# Reading a minibinder interface on a Pim-1-like kinase

The starting design is an 87-residue helical minibinder that rests its first and fourth helices against a serine/threonine-protein kinase Pim-1-like sequence from perching birds (Passeriformes).

Target: MPPARPWPRPRPRRRRRPRASRLSLALARLRPSWRWRFWAGLSAWGWGGKAQEALQQRYRIGSLLGRGGFGRVFSATRLSDGAPVAIKKVPRNRIRDWGELPDGTSAPLEIVLLDKVSTGFSGVVQMLEWFELPKHIVMVLERPERCEDLQRFIRARIFLSEEEARELFRQVLEAVRHCTSCGVLHRDIKPENILVDLDTGEAKLIDFGCGTYLQDTA

Starting design: SAASQIQIIIDYIKSFKVQTEDSKQVIKELEKIKENLEKYGNLKEALKEGYRVYREWFVEVESPELKNALLLLKQLVYIFLPAEARQ

A model of the two together, with the target as the first chain:
């Protein structure tokens, strides 16, 4: 008869884990908007509070990085690992264009476009997740720890060498090619929408708020 | 080289599924700029001509894809202009 296994004293949470894990797995398999809507269906008076609590539990919001149109962008830190992120808040009543994510979920067009281009290519800012709140859409975006837009980058320098100029433009072109391959037109390519990582020198295309789908016709 | 960057914009426009009269004319303008740059080597003049093409065509064209290409042309001019001024 084989010897009995040691008493598994450190596993009481494992027994509770299958219970919480099944509910947690079901919620994790839903897109962020479906998970938020699921909780909203359980309690209408509490649904905005739960999404707000999740945002506050995962991120520490810092300073305002910029504002324009009807959106605001904040620096933030992901609390689980300290990673730098940007949080973009857009008032829900200012969103004119809506699209559909691959799972059929309705979402603001900017989020649909970000989902299409967020494939791990470093030349485009990656969307990490998003939240639908009662009055705002919130996007969590990757952020280099030390970065500035290309307009500020060029203005802060006395000159930009021909080699630097060629390399920056090459990276912008590669980002546009990536967007095209994903079926996306950015439509607002300008120095303010090109983020330069000050540690690597890499350029990233940002702000798809003016973007659209690539179409067959003129 | 800047000429090779202009060619990349030309190739991007040529990749559109539909070539309009406007897209064909913009391609012609860019090809002329590239050929003059290759022949005479005057980057400053090529950038001035690139900006002129952007200014004249951006408001005229209705194609979103062609507008996107003209924004790329403007960005090329913007990025290279400080380097040209140092020569």

From helix 1, binder Gln5 and Ile9 meet target Phe169, and Ile8 meets target Leu173. Helix 4 lays Leu72, Leu76 and Ile79 on the same target helix and reaches neighbouring loops.

All structures and binding outcomes here are computational estimates, and none has been measured. Each mutant is made from, and compared with, the template, meaning the best design so far.

## 1. Phe80Ile + Arg86Gln

Q: Binder Phe80 touches target Ala165 and Arg166, while Arg86 touches target Phe159 and hydrogen-bonds to the Leu160 backbone. Is the effect of Phe80Ile + Arg86Gln on predicted affinity positive, negative or null?

A: Negative. The mutant has no reliable placement, and neither substitution can be blamed alone.

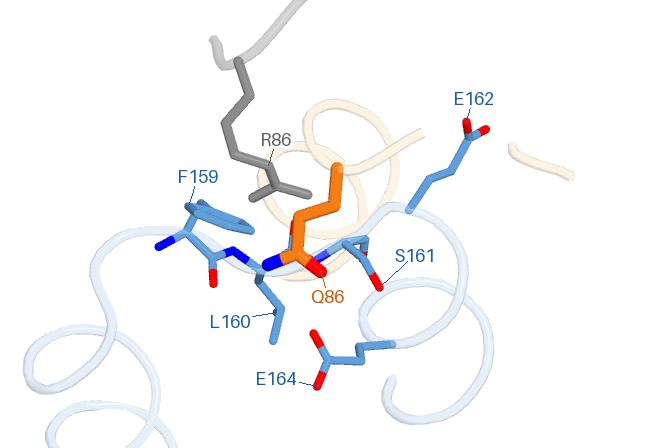
Arg86Gln on the earlier pose near target Phe159 and Leu160, with the old side chain gray, the new orange and target residues blue. Here and below, any dashes link polar atoms that lie close in one sampled model; the discussion ignores those that don't recur across predictions.

## 2. Ile9Trp

Q: Binder Ile9 rests on target Phe169. Might Ile9Trp make a weaker or a stronger binder?

A: A weaker one, by prediction, with no dependable pose. The indole may be too bulky for this spot.

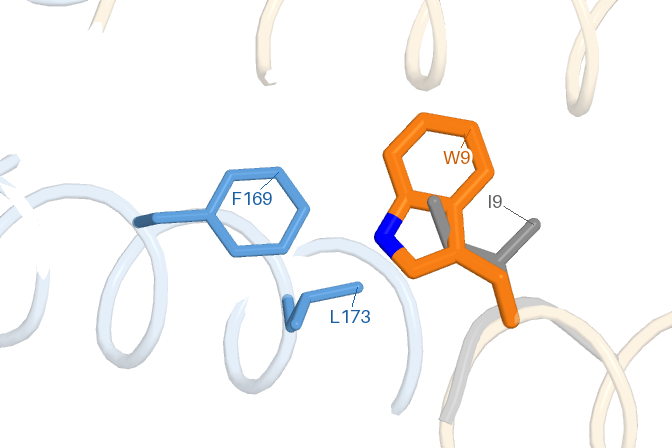
Ile9Trp on the earlier pose, beside target Phe169 and Leu173.

## 3. Tyr78Asn

Q: Binder Tyr78 lies against target Ile154 and Pro191. Is modelled binding lower or higher after Tyr78Asn?

A: Lower, and the placement becomes uncertain. A short polar amide probably cannot cover these nonpolar residues as a ring does.

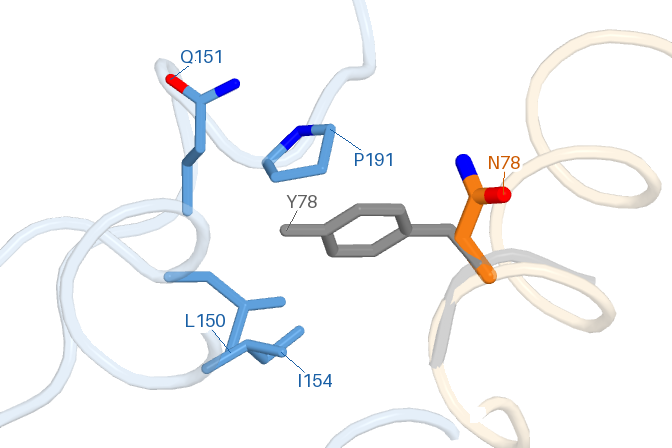
Tyr78Asn near target Ile154 and Pro191.

## 4. Gln5Tyr + Arg86Trp

Q: Binder Gln5 meets target Phe169, and Arg86 meets target Phe159 and Leu160. What effect does Gln5Tyr + Arg86Trp have on computed affinity?

A: A negative one. No clear pose emerges. Either large ring could crowd the interface.

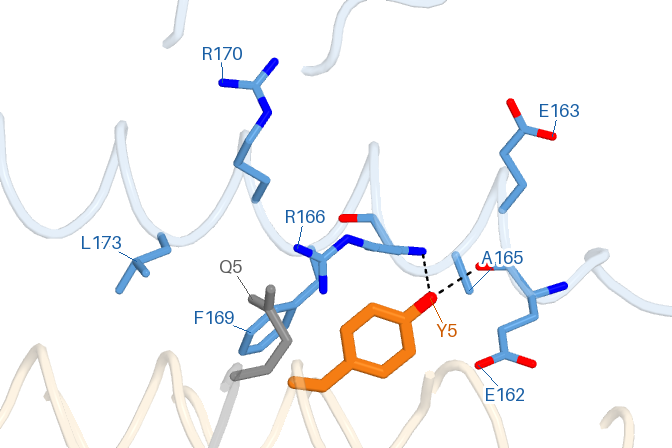
Gln5Tyr near target Arg166, Phe169 and Arg170.

## 5. Gln5Asp + Asn68Phe

Q: Binder Gln5 touches target Phe169, and Asn68 hydrogen-bonds to the backbone of target Arg187. Would Gln5Asp + Asn68Phe weaken or strengthen binding?

A: It weakens predicted binding and leaves the pose unresolved. Phenylalanine cannot make asparagine's hydrogen bond, though aspartate may also contribute.

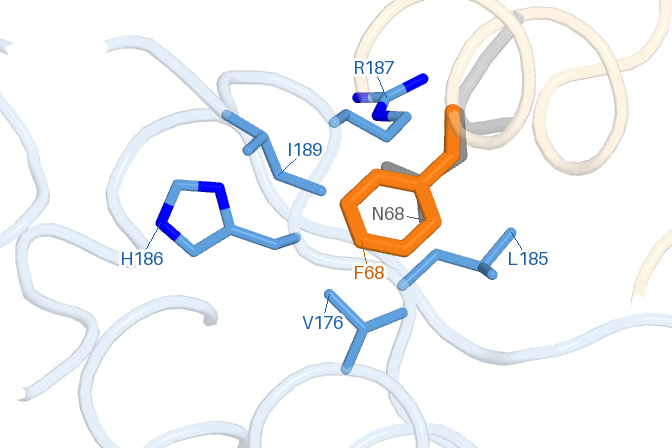
Asn68Phe on the earlier pose, near target Leu185 and Arg187.

## 6. Arg86Ser

Q: Binder Arg86 lies along target Phe159 and Leu160, hydrogen-bonding to the latter's backbone. Is expected binding lower or higher after Arg86Ser?

A: Far higher, and this becomes the template. Ser86 makes no lasting contact, but binder Gln75 gains target Ile189 and Lys190, and Phe80 gains target Glu162. Removing the long, charged side chain may let helix 4 settle better.

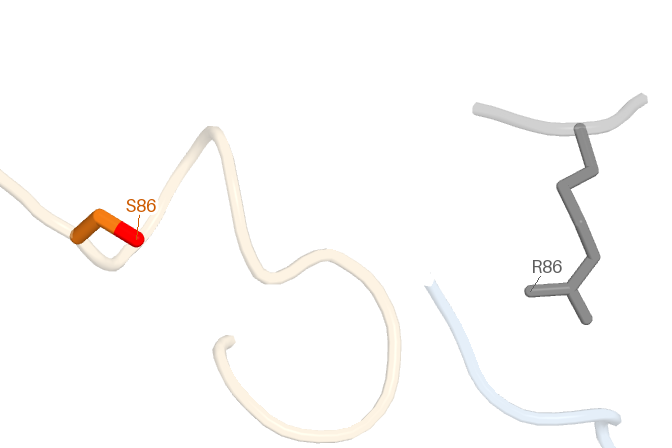
Arg86Ser, with the old binder laid onto the new pose and no target residue close enough to draw.

## 7. Phe80Leu

Q: Binder Phe80 now touches target Glu162, Ala165 and Arg166. Is the predicted effect of Phe80Leu positive, negative or null?

A: Strongly negative, with no trustworthy pose. This particular template seems to depend on the ring's broad surface.

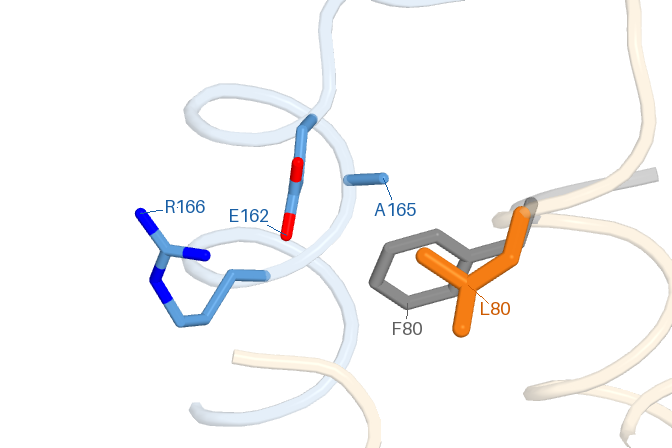
Phe80Leu on the earlier pose, beside target Glu162, Ala165 and Arg166.

## 8. Ser1Glu + Pro82Met

Q: Binder Ser1 grazes target Glu162 and Arg166, and Pro82 touches target Ile154. Might Ser1Glu + Pro82Met give weaker or stronger binding?

A: Much weaker in the prediction, without a settled pose. Glutamate might repel target Glu162, or methionine might be too long.

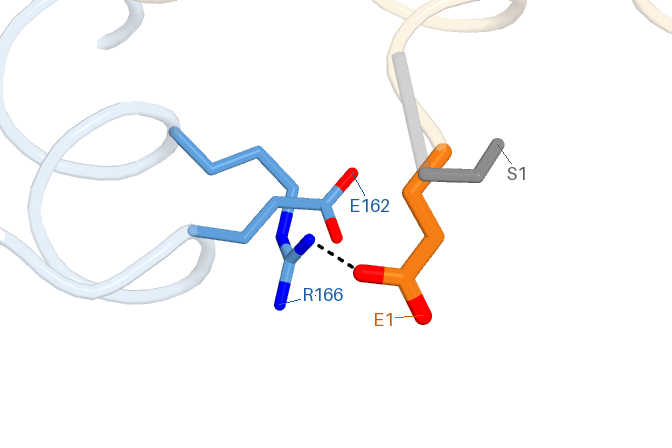
Ser1Glu near target Glu162 and Arg166.

## 9. Ile6Leu + Asn68Phe

Q: Binder Ile6 has no regular target partner, while Asn68 bonds to the target Arg187 backbone. Is computed binding lower or higher after Ile6Leu + Asn68Phe?

A: Far lower, and the pose is uncertain. Both mutants carrying Asn68Phe lose ground, suggesting that the hydrogen bond matters, although neither isolates it.

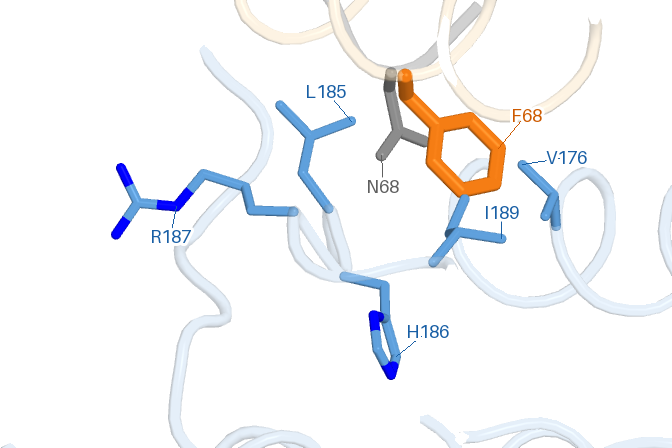
Asn68Phe on the earlier pose, near target Arg187 and Ile189.

## 10. Tyr78Ser + Phe80Tyr

Q: Binder Tyr78 covers target Ile154 and Pro191, and Phe80 meets target Glu162, Ala165 and Arg166. What is the effect of Tyr78Ser + Phe80Tyr on modelled affinity?

A: Sharply negative, with no reliable placement. Losing the ring at 78 is a plausible cause, as in mutant 3, but the added hydroxyl at 80 could also hurt.

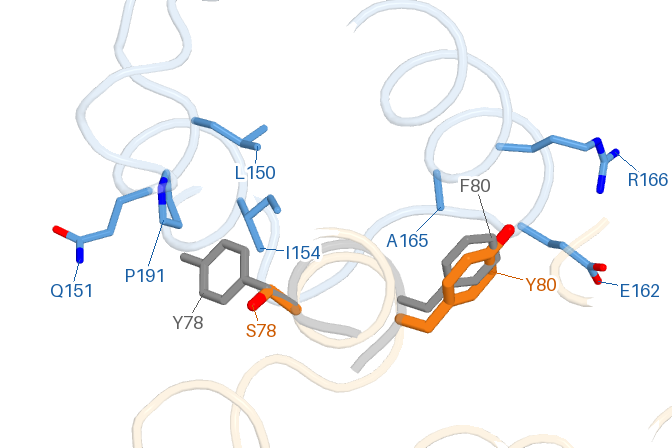
Tyr78Ser and Phe80Tyr on the earlier pose, near target Ile154, Ala165, Arg166 and Pro191.

## 11. Val18Glu

Q: Val18, in a binder loop, touches target Ala218. Can you tell whether Val18Glu makes a weaker or stronger binder?

A: Weaker, as computed. Glu18 finds no stable partner, and binder Tyr12 loses its hydrogen bond to target Thr180. A charge probably suits this small nonpolar contact poorly.

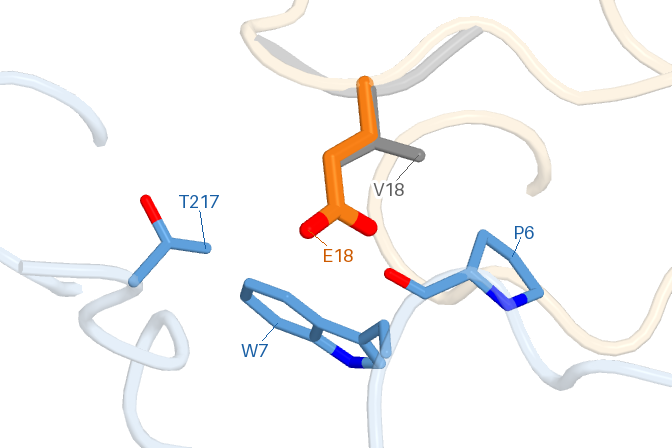
Val18Glu in the new pose, near target Pro6, Trp7 and Thr217.

## 12. Leu30Ile + Glu84Asp

Q: Neither binder Leu30, in helix 2, nor Glu84, in helix 4, consistently touches the target. Is predicted binding lower or higher after Leu30Ile + Glu84Asp?

A: Far lower, with no clear pose. Contacts do not explain this. Both new residues favor helices less, so the binder's fold may suffer.

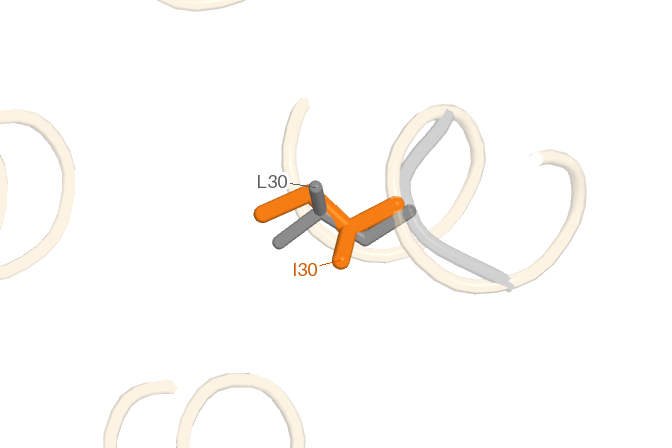
Leu30Ile on the earlier pose, with no target residue close enough to draw.

## 13. Ala2Gly + Glu65Leu

Q: Binder Ala2 brushes target Glu162, and Glu65, in helix 4, lies against target Leu185 and Leu214. Is the effect of Ala2Gly + Glu65Leu on expected affinity positive, negative or null?

A: Positive, and both substitutions enter the template. Gly2 still brushes target Glu162, while Leu65 keeps only target Leu214. Leucine plausibly suits this greasy patch better than a carboxylate, though the credit cannot be divided.

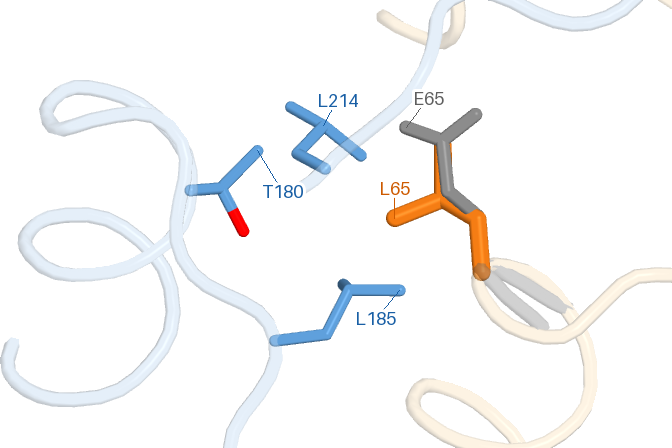
Glu65Leu in the new pose, near target Leu185 and Leu214.

## 14. Pro82Ala

Q: Binder Pro82, within helix 4, touches target Ile154. Might Pro82Ala make a weaker or a stronger binder?

A: A stronger one, by prediction, and it becomes the template. Ala82 keeps that contact, while binder Leu72, Ala83 and Ser86 gain target Val172, Leu160 and Phe159, respectively. Alanine restores a backbone amide hydrogen, probably allowing a more regular helix.

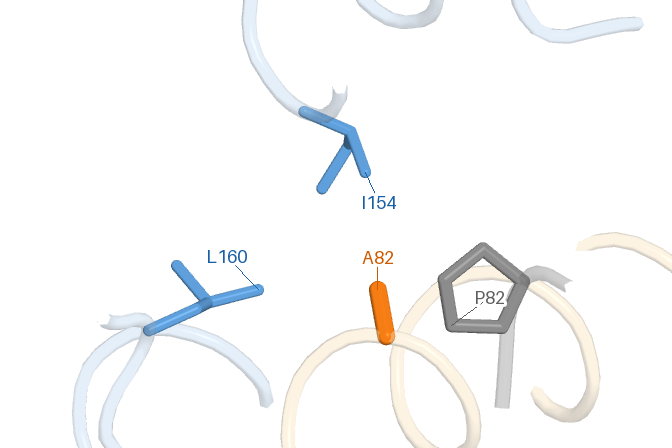
Pro82Ala in the new pose, beside target Ile154 and Leu160.

## 15. Tyr78Gln

Q: Binder Tyr78 still spans target Ile154 and Pro191. Is modelled binding lower or higher after Tyr78Gln?

A: Far lower. Gln78 retains only target Pro191. Binder Gln75 gains target Pro191 and Ile194 but loses its hydrogen bond to the Ile189 backbone, and binder Leu72 loses target Val172. The ring apparently helps position the whole helix.

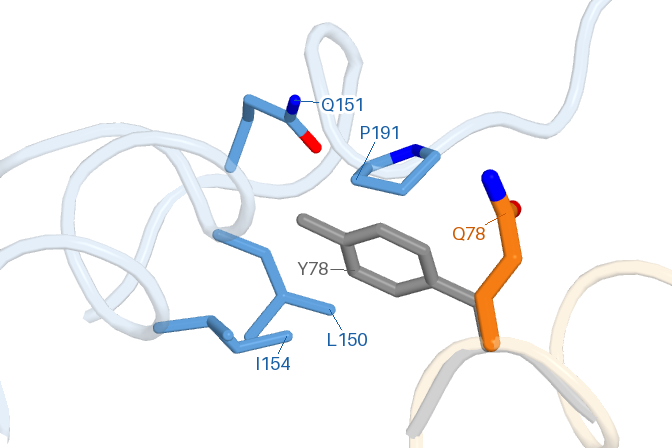
Tyr78Gln near target Ile154 and Pro191.

## 16. Gln5Glu + Phe80Leu

Q: Binder Gln5 now touches target Arg166, and Phe80 touches target Ala165 and Arg166. What effect does Gln5Glu + Phe80Leu have on computed affinity?

A: A positive one, and both join the template. Glu5 forms salt bridges with target Arg166 and Arg170 and touches Phe169, while Leu80 keeps target Ala165. Binder Ser4 gains a hydrogen bond to target Arg166, and Ile8 reaches target Arg170. Since Phe80Leu alone fares badly in mutant 7, charge pairing may drive the gain, but the template has also changed.

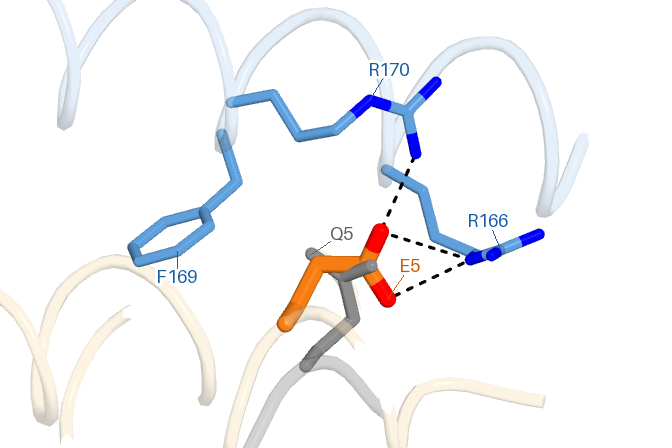
Gln5Glu beside target Arg166, Phe169 and Arg170.

## 17. Leu71Phe + Ser86Glu

Q: Binder Leu71 rests on target Ile189, while Ser86 now touches target Phe159 and hydrogen-bonds to the Leu160 backbone. Would Leu71Phe + Ser86Glu weaken or strengthen binding?

A: It greatly weakens predicted binding, leaving no dependable pose. Either the ring at 71 or the longer, charged residue at 86 could disturb the fit.

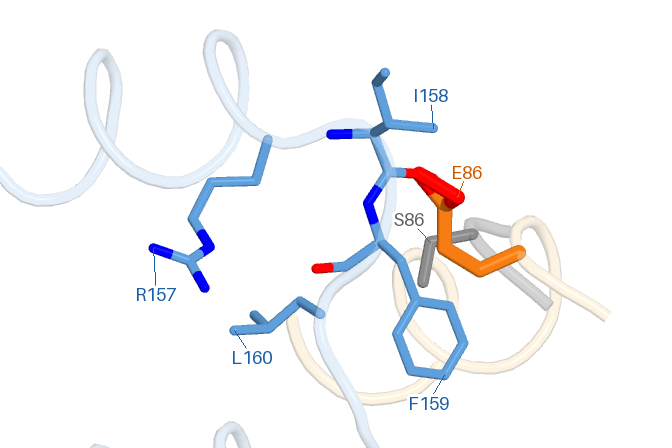
Ser86Glu near target Phe159 and Leu160.

## What the predictions favor

The best design is mutant 16, which ranks far above the start and carries Ala2Gly + Gln5Glu + Glu65Leu + Phe80Leu + Pro82Ala + Arg86Ser.

Final design: SGASEIQIIIDYIKSFKVQTEDSKQVIKELEKIKENLEKYGNLKEALKEGYRVYREWFVEVESPLLKNALLLLKQLVYILLAAEASQ

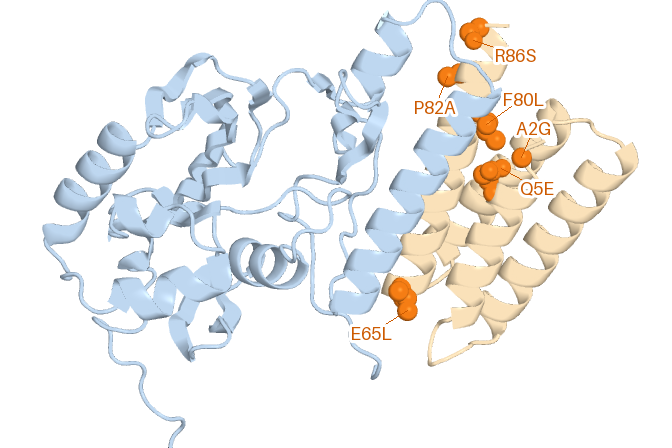
The final complex, with the target pale blue, the binder pale orange and side chains that differ from the start as orange spheres.

The predictions favor a nonpolar core, with binder Ile8, Ile9, Leu72, Leu76 and Ile79 covering the target surface around Phe169 and Leu173, and aromatic Tyr78 spanning target Ile154 and Pro191. Around it, binder Glu5 pairs with target Arg166 and Arg170, while binder Tyr12, Asn68 and Gln75 hydrogen-bond to target Thr180, Arg187 and Ile189, respectively.

Small residues do best at binder positions 82 and 86. Leucines at 65 and 80 are supported only in combination with other substitutions. The predictions argue against tryptophan at 9, glutamate at 18, smaller polar residues at 78 and, less certainly, phenylalanine at 68.